# Tracing an antibody interface on a glutaredoxin domain

The starting design was an antibody Fv against a glutaredoxin domain-containing protein from Protostomia. All structures and outcomes here are computed predictions, and none has been measured in the laboratory.

Target: MGGAKDFVDGLINNRKVVVFSKSQCSYCHKAKAVLEGQQIKPGAMEWVDIDGRPDCSEIQDYMKVLTGARSVPRVFINGKFFGGGDDTVAASKNGKLAQLLKEAQAV

Starting Fv: VH: EVKLVESGGGLVAPGGSLKLSCAASGFSFSYFRMSWVRQTPEKRLEWVAYIMGSGDWIYYPDTVKGRFTISRDNAKNTLYLQMSSLKSEDTAIYYCIREIIASKYWGQGTTLTVSS VL: DVLMTQTPLSLPVSLGDQASISCRSSQTLSGYWLLIQLEWYLQKPGQSPKLLIYRASIRASGVPDRFSGSGSGTDFTLKISRVEAEDLGVYYCFQDSYTSYTFGGGTKLEIK

Folding the sequences together gives this model.
């Protein structure tokens, strides 16, 4: 996990919003559509497709350490785990996502 | 091995200025949010600034906003705190912090005394 | 800002006693997050604070299992099942659930 841990830590601590994703994941596409609708500042969000990476499994192992699950998407806001795809969609509908993004200065 | 070494503390008169430095080594400095935390003589801890790895996003509480400036030089792996208009209540040990999920690495601290 | 209130301010104990320290926040610390953003620190004389517990209940690496954390919402507790001399010092709770990060006022664990 050394290289994968450093990669993940470096991303989540350097962007206001970071999403770990796989290219064929339908919940990832739904989360992306929701997040893109939030008018996030240029450069504030990093979208990472991990399925083409040689360390994909190691990244998912570290996701389990950080979040309790290997599944994608994994959404991090302000360096903290926010939720998966269902959580992100629900948070957009109830206003929590917009509020958190404003407090994180991501919008 | 992660190292954070603060320097630049000292004795300053009220209204004066001082710049603290924190030299970082043993990790990819630009990948991490960095912070300054101070501890008063009464042993109270106060988070006084943080800055994202890129330097783009910075936070200050109202107690220091307008008087303190956090900055970083990612080429030199160094974090700074420029302090001005110093008050007696700014007297504290100032710690440099590397912030990560589930852990924060603290330096050993450098002492600022504001006294006439 | 989130106010963090610790009680007691001073906790005199005998070695081998159980100790319990309370931290109450003015706002829920799970807020927008799936995971609770509450930490406990111990500061021994002459040292910087060291992390004991994160996410309210998870011991940091190398922390003995006599330390345990619990709580949710606004009410949190740190327990030490059998106090040892190395446990003496000042304990702080800390929240980073919001953009303004705040510490509790501290609890001094000391010998009766």
């Amino acid at each position: 996990m050394g290289g994968a841990k450093d990669f993940v830590d470096g991303l989540i601590n350097n962007r206001k919003v970071v999403v770990f994703s796989k290219s064929q994941c339908s919940y990832c596409h739904k989360a992306k559509a929701v997040l893109e609708g939030q008018q996030i500042k240029p450069g504030a969000m990093e979208w990472v497709d991990i399925d083409g990476r040689p360390d994909c499994s190691e990244i998912q192992d570290y996701m389990k350490v950080l979040t309790g699950a290997r599944s994608v998407p994994r959404v991090f806001i302000n360096g903290k785990f926010f939720g998966g795809g269902d959580d992100t969609v629900a948070a957009s509908k109830n206003g929590k996502l917009a509020q958190l993004l404003k407090e994180a200065q991501a919008v | 091995e992660v190292k954070l070494v603060e320097s630049g503390g000292g004795l300053v008169a009220p209204g004066g200025s001082l710049k603290l430095s924190c030299a970082a080594s043993g990790f990819s400095f630009s990948y991490f949010r960095m912070s300054w935390v101070r501890q008063t003589p009464e042993k109270r801890l106060e988070w006084v600034a943080y800055i994202m790895g890129s330097g783009d996003w910075i936070y200050y509480p109202d107690t220091v906003k307008g008087r303190f400036t956090i900055s970083r030089d990612n080429a030199k792996n160094t974090l700074y705190l420029q302090m001005s208009s110093l008050k007696s209540e700014d007297t504290a040990i100032y710690y440099c912090i590397r912030e990560i999920i589930a852990s924060k690495y603290w330096g050993q601290g450098t002492t600022l005394t504001v006294s006439s | 800002d989130v106010l963090m209130t610790q009680t007691p301010l001073s906790l005199p104990v005998s070695l081998g006693d159980q100790a319990s320290i309370s931290c109450r926040s003015s706002q829920t610390l799970s807020g927008y997050w799936l995971l609770i953003q509450l930490e406990w620190y111990l500061q021994k004389p002459g040292q910087s604070p060291k992390l004991l517990i994160y996410r309210a209940s998870i011991r940091a690496s190398g922390v003995p299992d006599r330390f345990s954390g619990s709580g949710s919402g606004t009410d949190f507790t740190l327990k030490i099942s059998r106090v040892e001399a190395e446990d003496l010092g000042v304990y702080y709770c800390f929240q980073d659930s919001y953009t303004s990060y705040t510490f509790g006022g501290g609890t001094k664990l000391e010998i009766k």

Residues are numbered sequentially along each chain, not by an antibody scheme. Antibody residues carry VH or VL; the rest are the target's.

VH lay against the helix bearing G10, N13 and N14, with VH W57 on K16 and A44, VH R33 hydrogen-bonded to N78 and VH I101 on L66. VL covered the strand from K80 to F82, largely through VL W33, while VL Y32 reached the helix bearing Q99, L100 and E103. Each mutant was compared with the baseline, the best design up to that point.

## 1. VH M52Y, VH I100S and VL T99S

Predicted affinity rose with VH M52Y, VH I100S and VL T99S, and this mutant became the baseline. In CDR-H2, the tyrosine kept methionine's packing on N13 and N14, extended it to K16 and N78, and hydrogen-bonded to N78. VL S99 added a backbone hydrogen bond to E103, while VH 100 still made no stable contact. The new polar contacts plausibly helped, though no substitution was isolated.

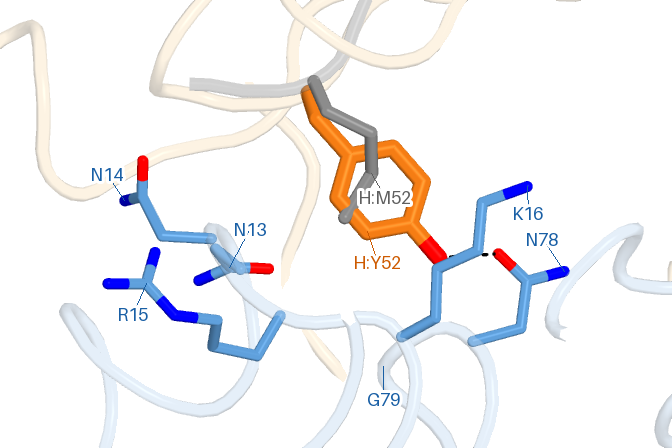
VH M52Y beside N13, N14, K16 and N78, with the old side chain gray, the new one orange and target residues blue. Only one of the repeated predictions is pictured each time, with dashes for its possible hydrogen bonds; a bond that most other predictions lack is treated as absent in the text.

## 2. VH S54I

VH S54I was expected to reduce affinity. The isoleucine kept the backbone hydrogen bond to N14 and packed against it, but VH Y52 lost its packing on N78 and VL S99 its packing on E103. A branched hydrophobe may fit this polar edge poorly.

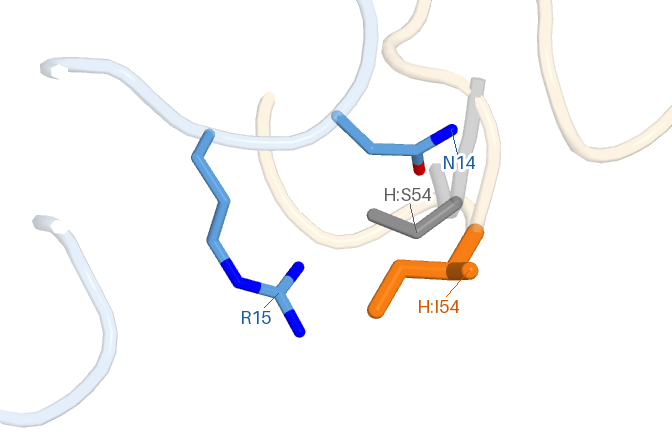
VH S54I near N14 and R15.

## 3. VH W57Q and VL D96K

Together, VH W57Q and VL D96K were inferior by the score. Glutamine hydrogen-bonded to K16 and reached Q105, but gave up the indole's packing on K41 and A44. In CDR-L3, the lysine only grazed K80, where aspartate had packed. Lost surface and charge repulsion could both have contributed.

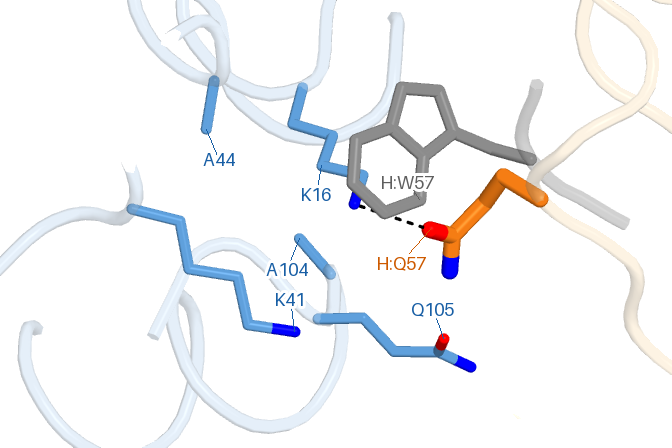
VH W57Q with K16, K41, A44 and Q105.

## 4. VH Y31W

Predicted binding was reduced by VH Y31W in CDR-H1. Tryptophan still packed on D6 and G10, but the backbone hydrogen bond to N13 disappeared, as did the packing of VH Y52 on N78. The larger ring may have nudged the loop off the helix.

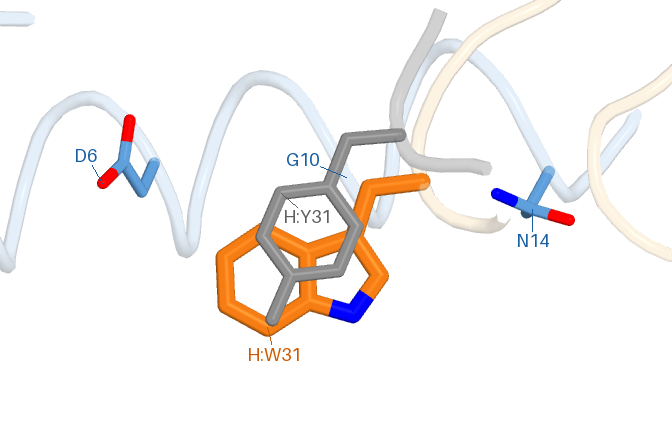
VH Y31W against D6, G10 and N14.

## 5. VH I101P, VL Y32V and VL D96E

With VH I101P, VL Y32V and VL D96E, predicted affinity fell. Proline in CDR-H3 retained L66 but lost F76, and valine was too short to reproduce tyrosine's packing on Q99 and L100. Glutamate formed a salt bridge with K80, which apparently could not offset the thinner packing.

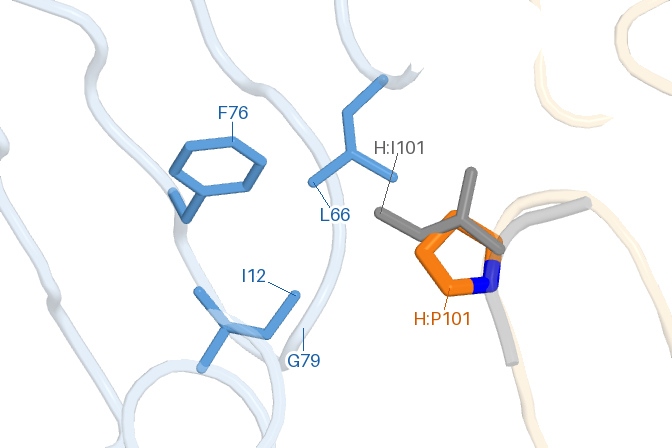
VH I101P among I12, L66, F76 and G79.

## 6. VH G53F

VH G53F was expected to reduce affinity sharply. The glycine had made a main-chain hydrogen bond with the backbone of N13, and the mutant could not be placed reliably on the target. So close an approach probably leaves no room for a phenyl ring.

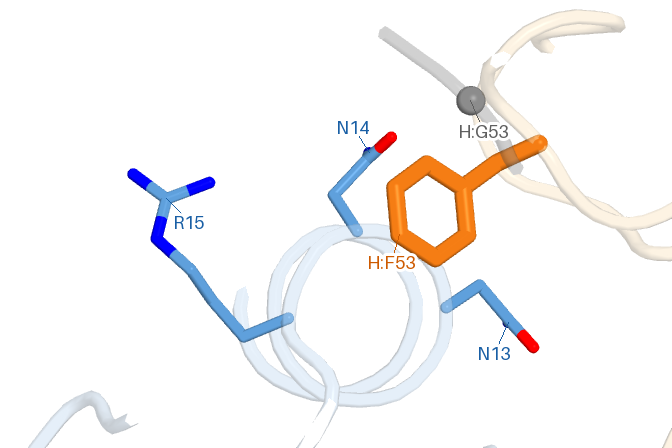
VH G53F beside N13, N14 and R15.

## 7. VH S100N and VL Q37Y

Predicted binding improved with VH S100N and VL Q37Y, and both were carried forward. Serine had made no lasting contact, whereas the longer asparagine hydrogen-bonded to D9 and N13. The framework tyrosine packed on K80, as glutamine had, and added a hydrogen bond to the F81 backbone. Either neutral, polar side chain could account for the gain.

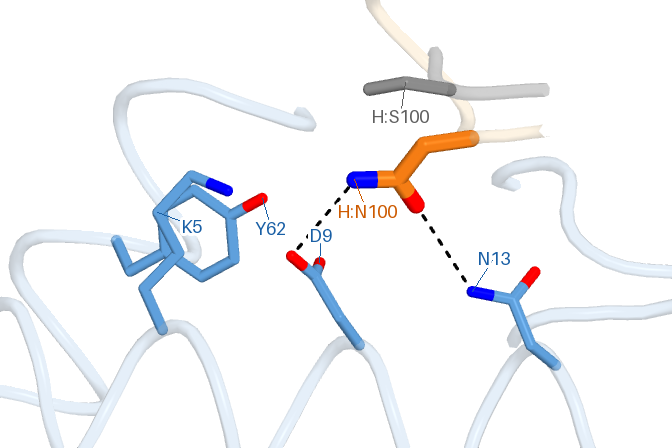
VH S100N with K5, D9, N13 and Y62.

## 8. VH Y31E and VH R33S

The VH Y31E and VH R33S mutant was far inferior by the score. No trustworthy pose emerged. The tyrosine had covered D6 and G10, and the arginine had packed on N13 and hydrogen-bonded to the side chain and backbone of N78. Serine probably could not reach that far, and glutamate would have faced the acidic D6.

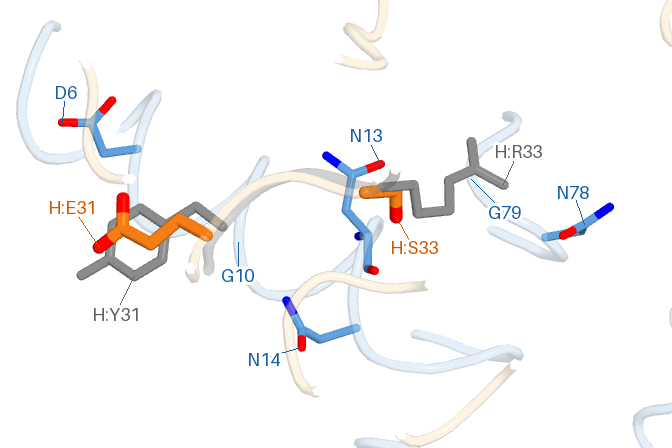
VH Y31E and VH R33S laid onto the baseline pose, near D6, G10, N13 and N78.

## 9. VH Y59K and VL D96N

VH Y59K with VL D96N lowered predicted affinity. The tyrosine had hydrogen-bonded to K16 and the A104 backbone and packed on Q105; lysine merely brushed E103. Asparagine preserved the backbone hydrogen bond to K80 but removed a complementary charge. The contacts point more toward the lost tyrosine, without proving it responsible.

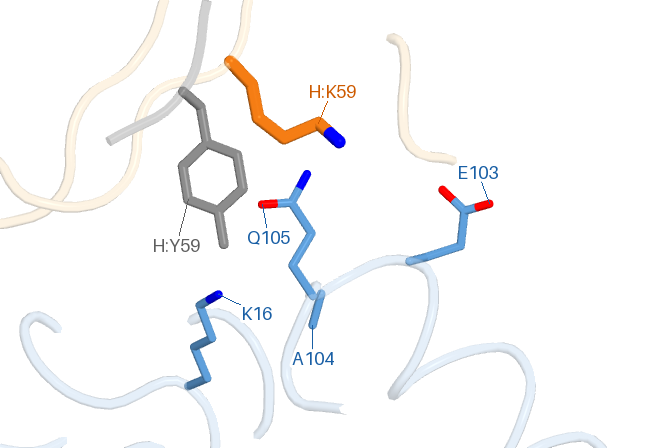
VH Y59K near K16, E103, A104 and Q105.

## 10. VL Y37K

Predicted affinity fell steeply with VL Y37K. Lysine kept both the packing on K80 and the hydrogen bond to the F81 backbone, so the contacts alone do not explain the drop. Replacing a rigid ring with a flexible cation beside K80 is a plausible cause.

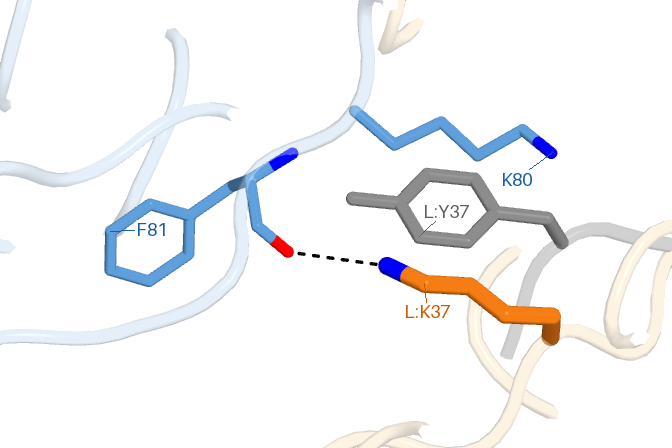
VL Y37K against K80 and F81.

## 11. VL W33V and VL R55F

Predicted binding was essentially unchanged by VL W33V and VL R55F, so the baseline stayed. Tryptophan had packed on I77, K80, F81, F82 and L100, whereas valine kept only F82. Phenylalanine lost arginine's hydrogen bond to the L66 backbone. New interactions, including a salt bridge from VL D96 to K80, may have compensated.

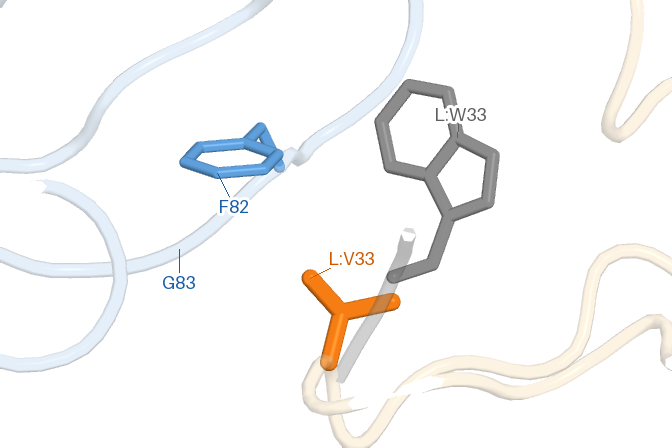
VL W33V near F82 and G83, with the baseline Fv laid onto the new pose.

## 12. VH F32H and VL S97I

VH F32H combined with VL S97I was expected to reduce affinity. Neither position made more than a glancing contact before or after. However, VH N100 lost its hydrogen bonds to D9 and N13, suggesting an indirect cost, perhaps through altered support between the heavy-chain loops.

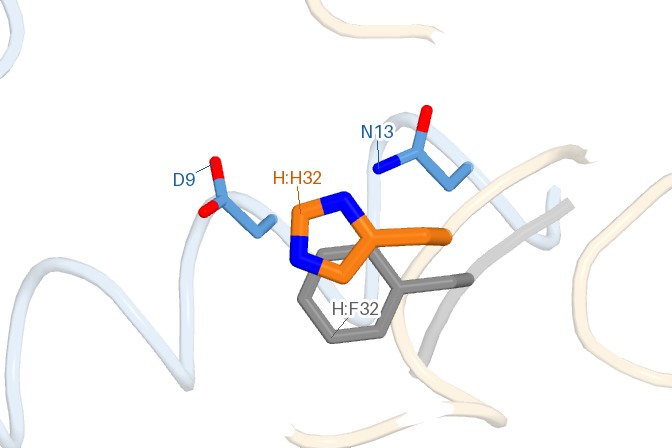
VH F32H beside D9 and N13.

## 13. VL Y32V and VL Y37R

The pairing of VL Y32V and VL Y37R was inferior by the score. Valine again surrendered the packing on Q99 and L100. Arginine stayed on K80, bringing like charges together, and lost the hydrogen bond to the F81 backbone. VL S99 also lost hydrogen bonds to E103, so the cost was probably distributed.

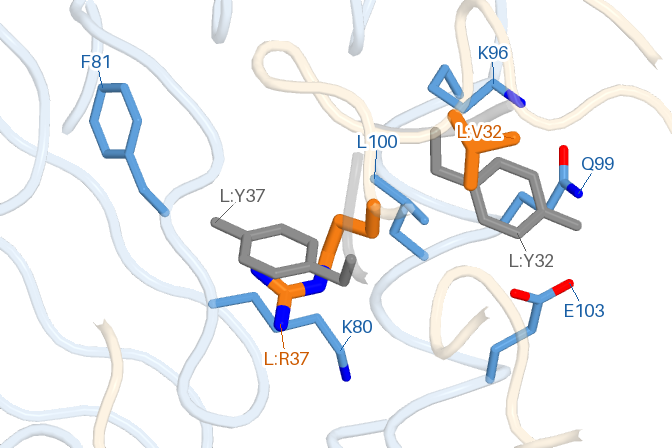
VL Y32V and VL Y37R with K80, F81, Q99, L100 and E103.

## 14. VL G31K

VL G31K was expected to enhance affinity and joined the baseline. At this CDR-L1 position, glycine had skimmed K96, and lysine only skimmed K96 and Q99. These faint contacts do not explain the improvement; an effect on loop conformation is possible.

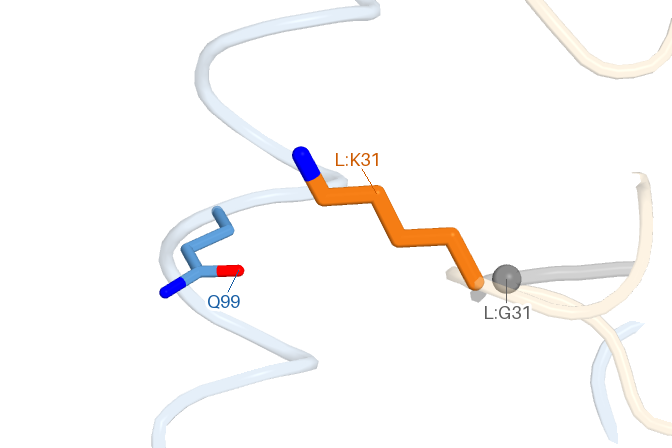
VL G31K near Q99.

## 15. VH R33Q, VH Y52R and VH N100R

Predicted binding was greatly reduced by VH R33Q, VH Y52R and VH N100R. Glutamine lost the hydrogen bonds to N78. VH R52 bonded to the backbone of I12, N13 and R15, but lost tyrosine's hydrogen bond to N78 and its packing from N14 to K16. VH R100 formed salt bridges with D6 and D9 while lying close to K5. The new bonds apparently could not replace the network around N78.

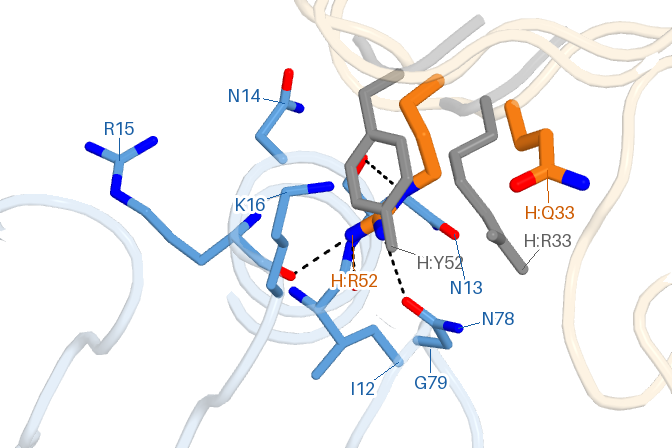
VH Y52R and VH R33Q with I12, N13, R15, K16 and N78.

## 16. VL W33T and VL Y98F

The VL W33T and VL Y98F mutant was superior by the score and became the baseline. Threonine gave up the indole's broad packing, only grazing F81 and F82. Phenylalanine packed on E103, which tyrosine had scarcely reached. VL D96 traded its backbone hydrogen bond to K80 for a salt bridge, and VH Y50 hydrogen-bonded to N78. That bridge had also appeared with VL W33V, so a smaller residue may let neighbors settle, though neither substitution was tested alone.

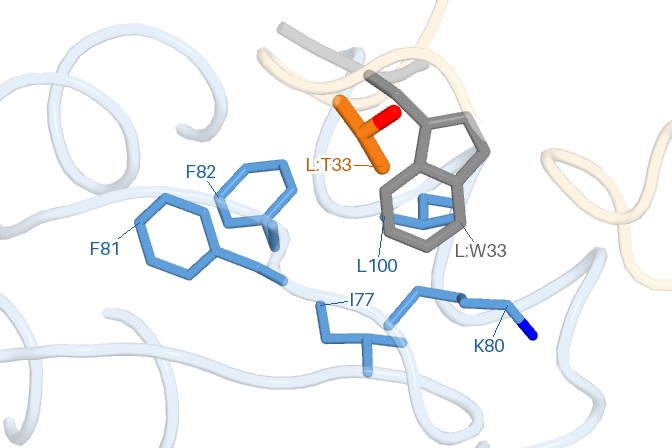
VL W33T with I77, K80, F81, F82 and L100.

## 17. VH Y31R and VL S99N

Predicted affinity dropped markedly with VH Y31R and VL S99N. Arginine retained tyrosine's contacts and added a hydrogen bond to the D6 backbone. Asparagine still bonded to N78 and the E103 backbone, but lost serine's packing and other hydrogen bonds with E103. That suggests a snug site for serine, although the contacts hardly explain so large a fall.

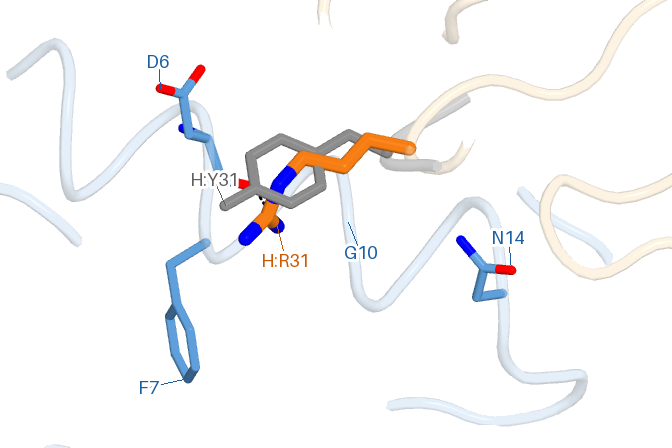
VH Y31R against D6, F7, G10 and N14.

## 18. VH Y31I, VH Y52W and VH N100V

VH Y31I, VH Y52W and VH N100V together were expected to reduce affinity substantially. Isoleucine kept only G10, tryptophan packed broadly but lost the hydrogen bond to N78, and valine could not hydrogen-bond to D9 or N13. VH R33 also lost a bond to N78. Greater hydrophobicity seemed a poor exchange on this polar surface.

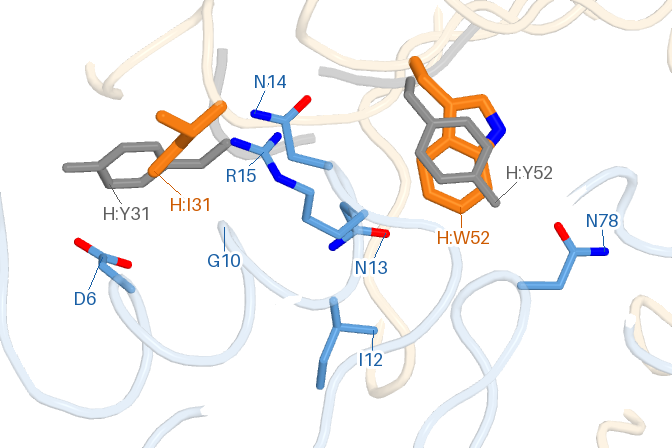
VH Y52W and VH Y31I near D6, G10, N13, N14 and N78.

## The final design and what the target wants

The best design was mutant 16, carrying VH M52Y and I100N with VL G31K, W33T, Q37Y, Y98F and T99S. Its predicted binding was much improved over the start, and its interface was modelled with confidence.

Final Fv: VH: EVKLVESGGGLVAPGGSLKLSCAASGFSFSYFRMSWVRQTPEKRLEWVAYIYGSGDWIYYPDTVKGRFTISRDNAKNTLYLQMSSLKSEDTAIYYCIRENIASKYWGQGTTLTVSS VL: DVLMTQTPLSLPVSLGDQASISCRSSQTLSKYTLLIYLEWYLQKPGQSPKLLIYRASIRASGVPDRFSGSGSGTDFTLKISRVEAEDLGVYYCFQDSFSSYTFGGGTKLEIK

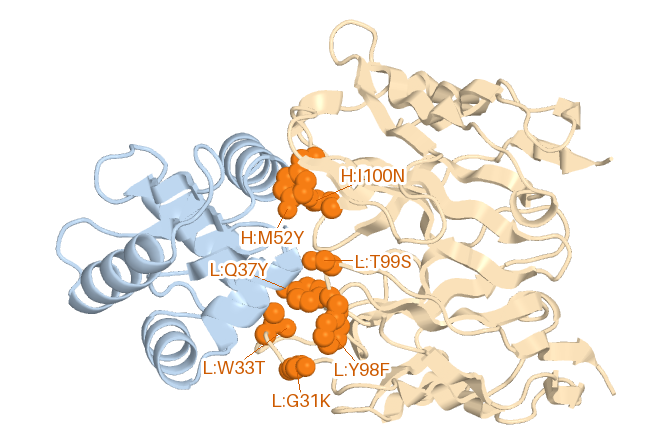
The final complex, with the target pale blue, the Fv pale orange and side chains that differ from the start as orange spheres.

The predictions favored a hydrogen-bond network around D9, N13, N14 and N78, supplied by arginine at VH 33, tyrosine at VH 52 and asparagine at VH 100. Single substitutions supported keeping tyrosine at VH 31, glycine at VH 53 and serine at VH 54. Combined ones suggested retaining the aromatics at VH 57 and VH 59 near K16, and isoleucine at VH 101 on L66 and F76.

Around K80 and F81, they favored tyrosine at VL 37 and aspartate at VL 96, with a small residue acceptable at VL 33. The helix from Q99 to E103 suited tyrosine at VL 32, phenylalanine at VL 98 and serine at VL 99, with lysine at VL 31 helping for unclear reasons. The predictions argued against cations at VL 37 or VL 96 beside K80, bulk at VH 53, and trading the bonds to N13 and N78 for hydrophobic surface or salt bridges elsewhere.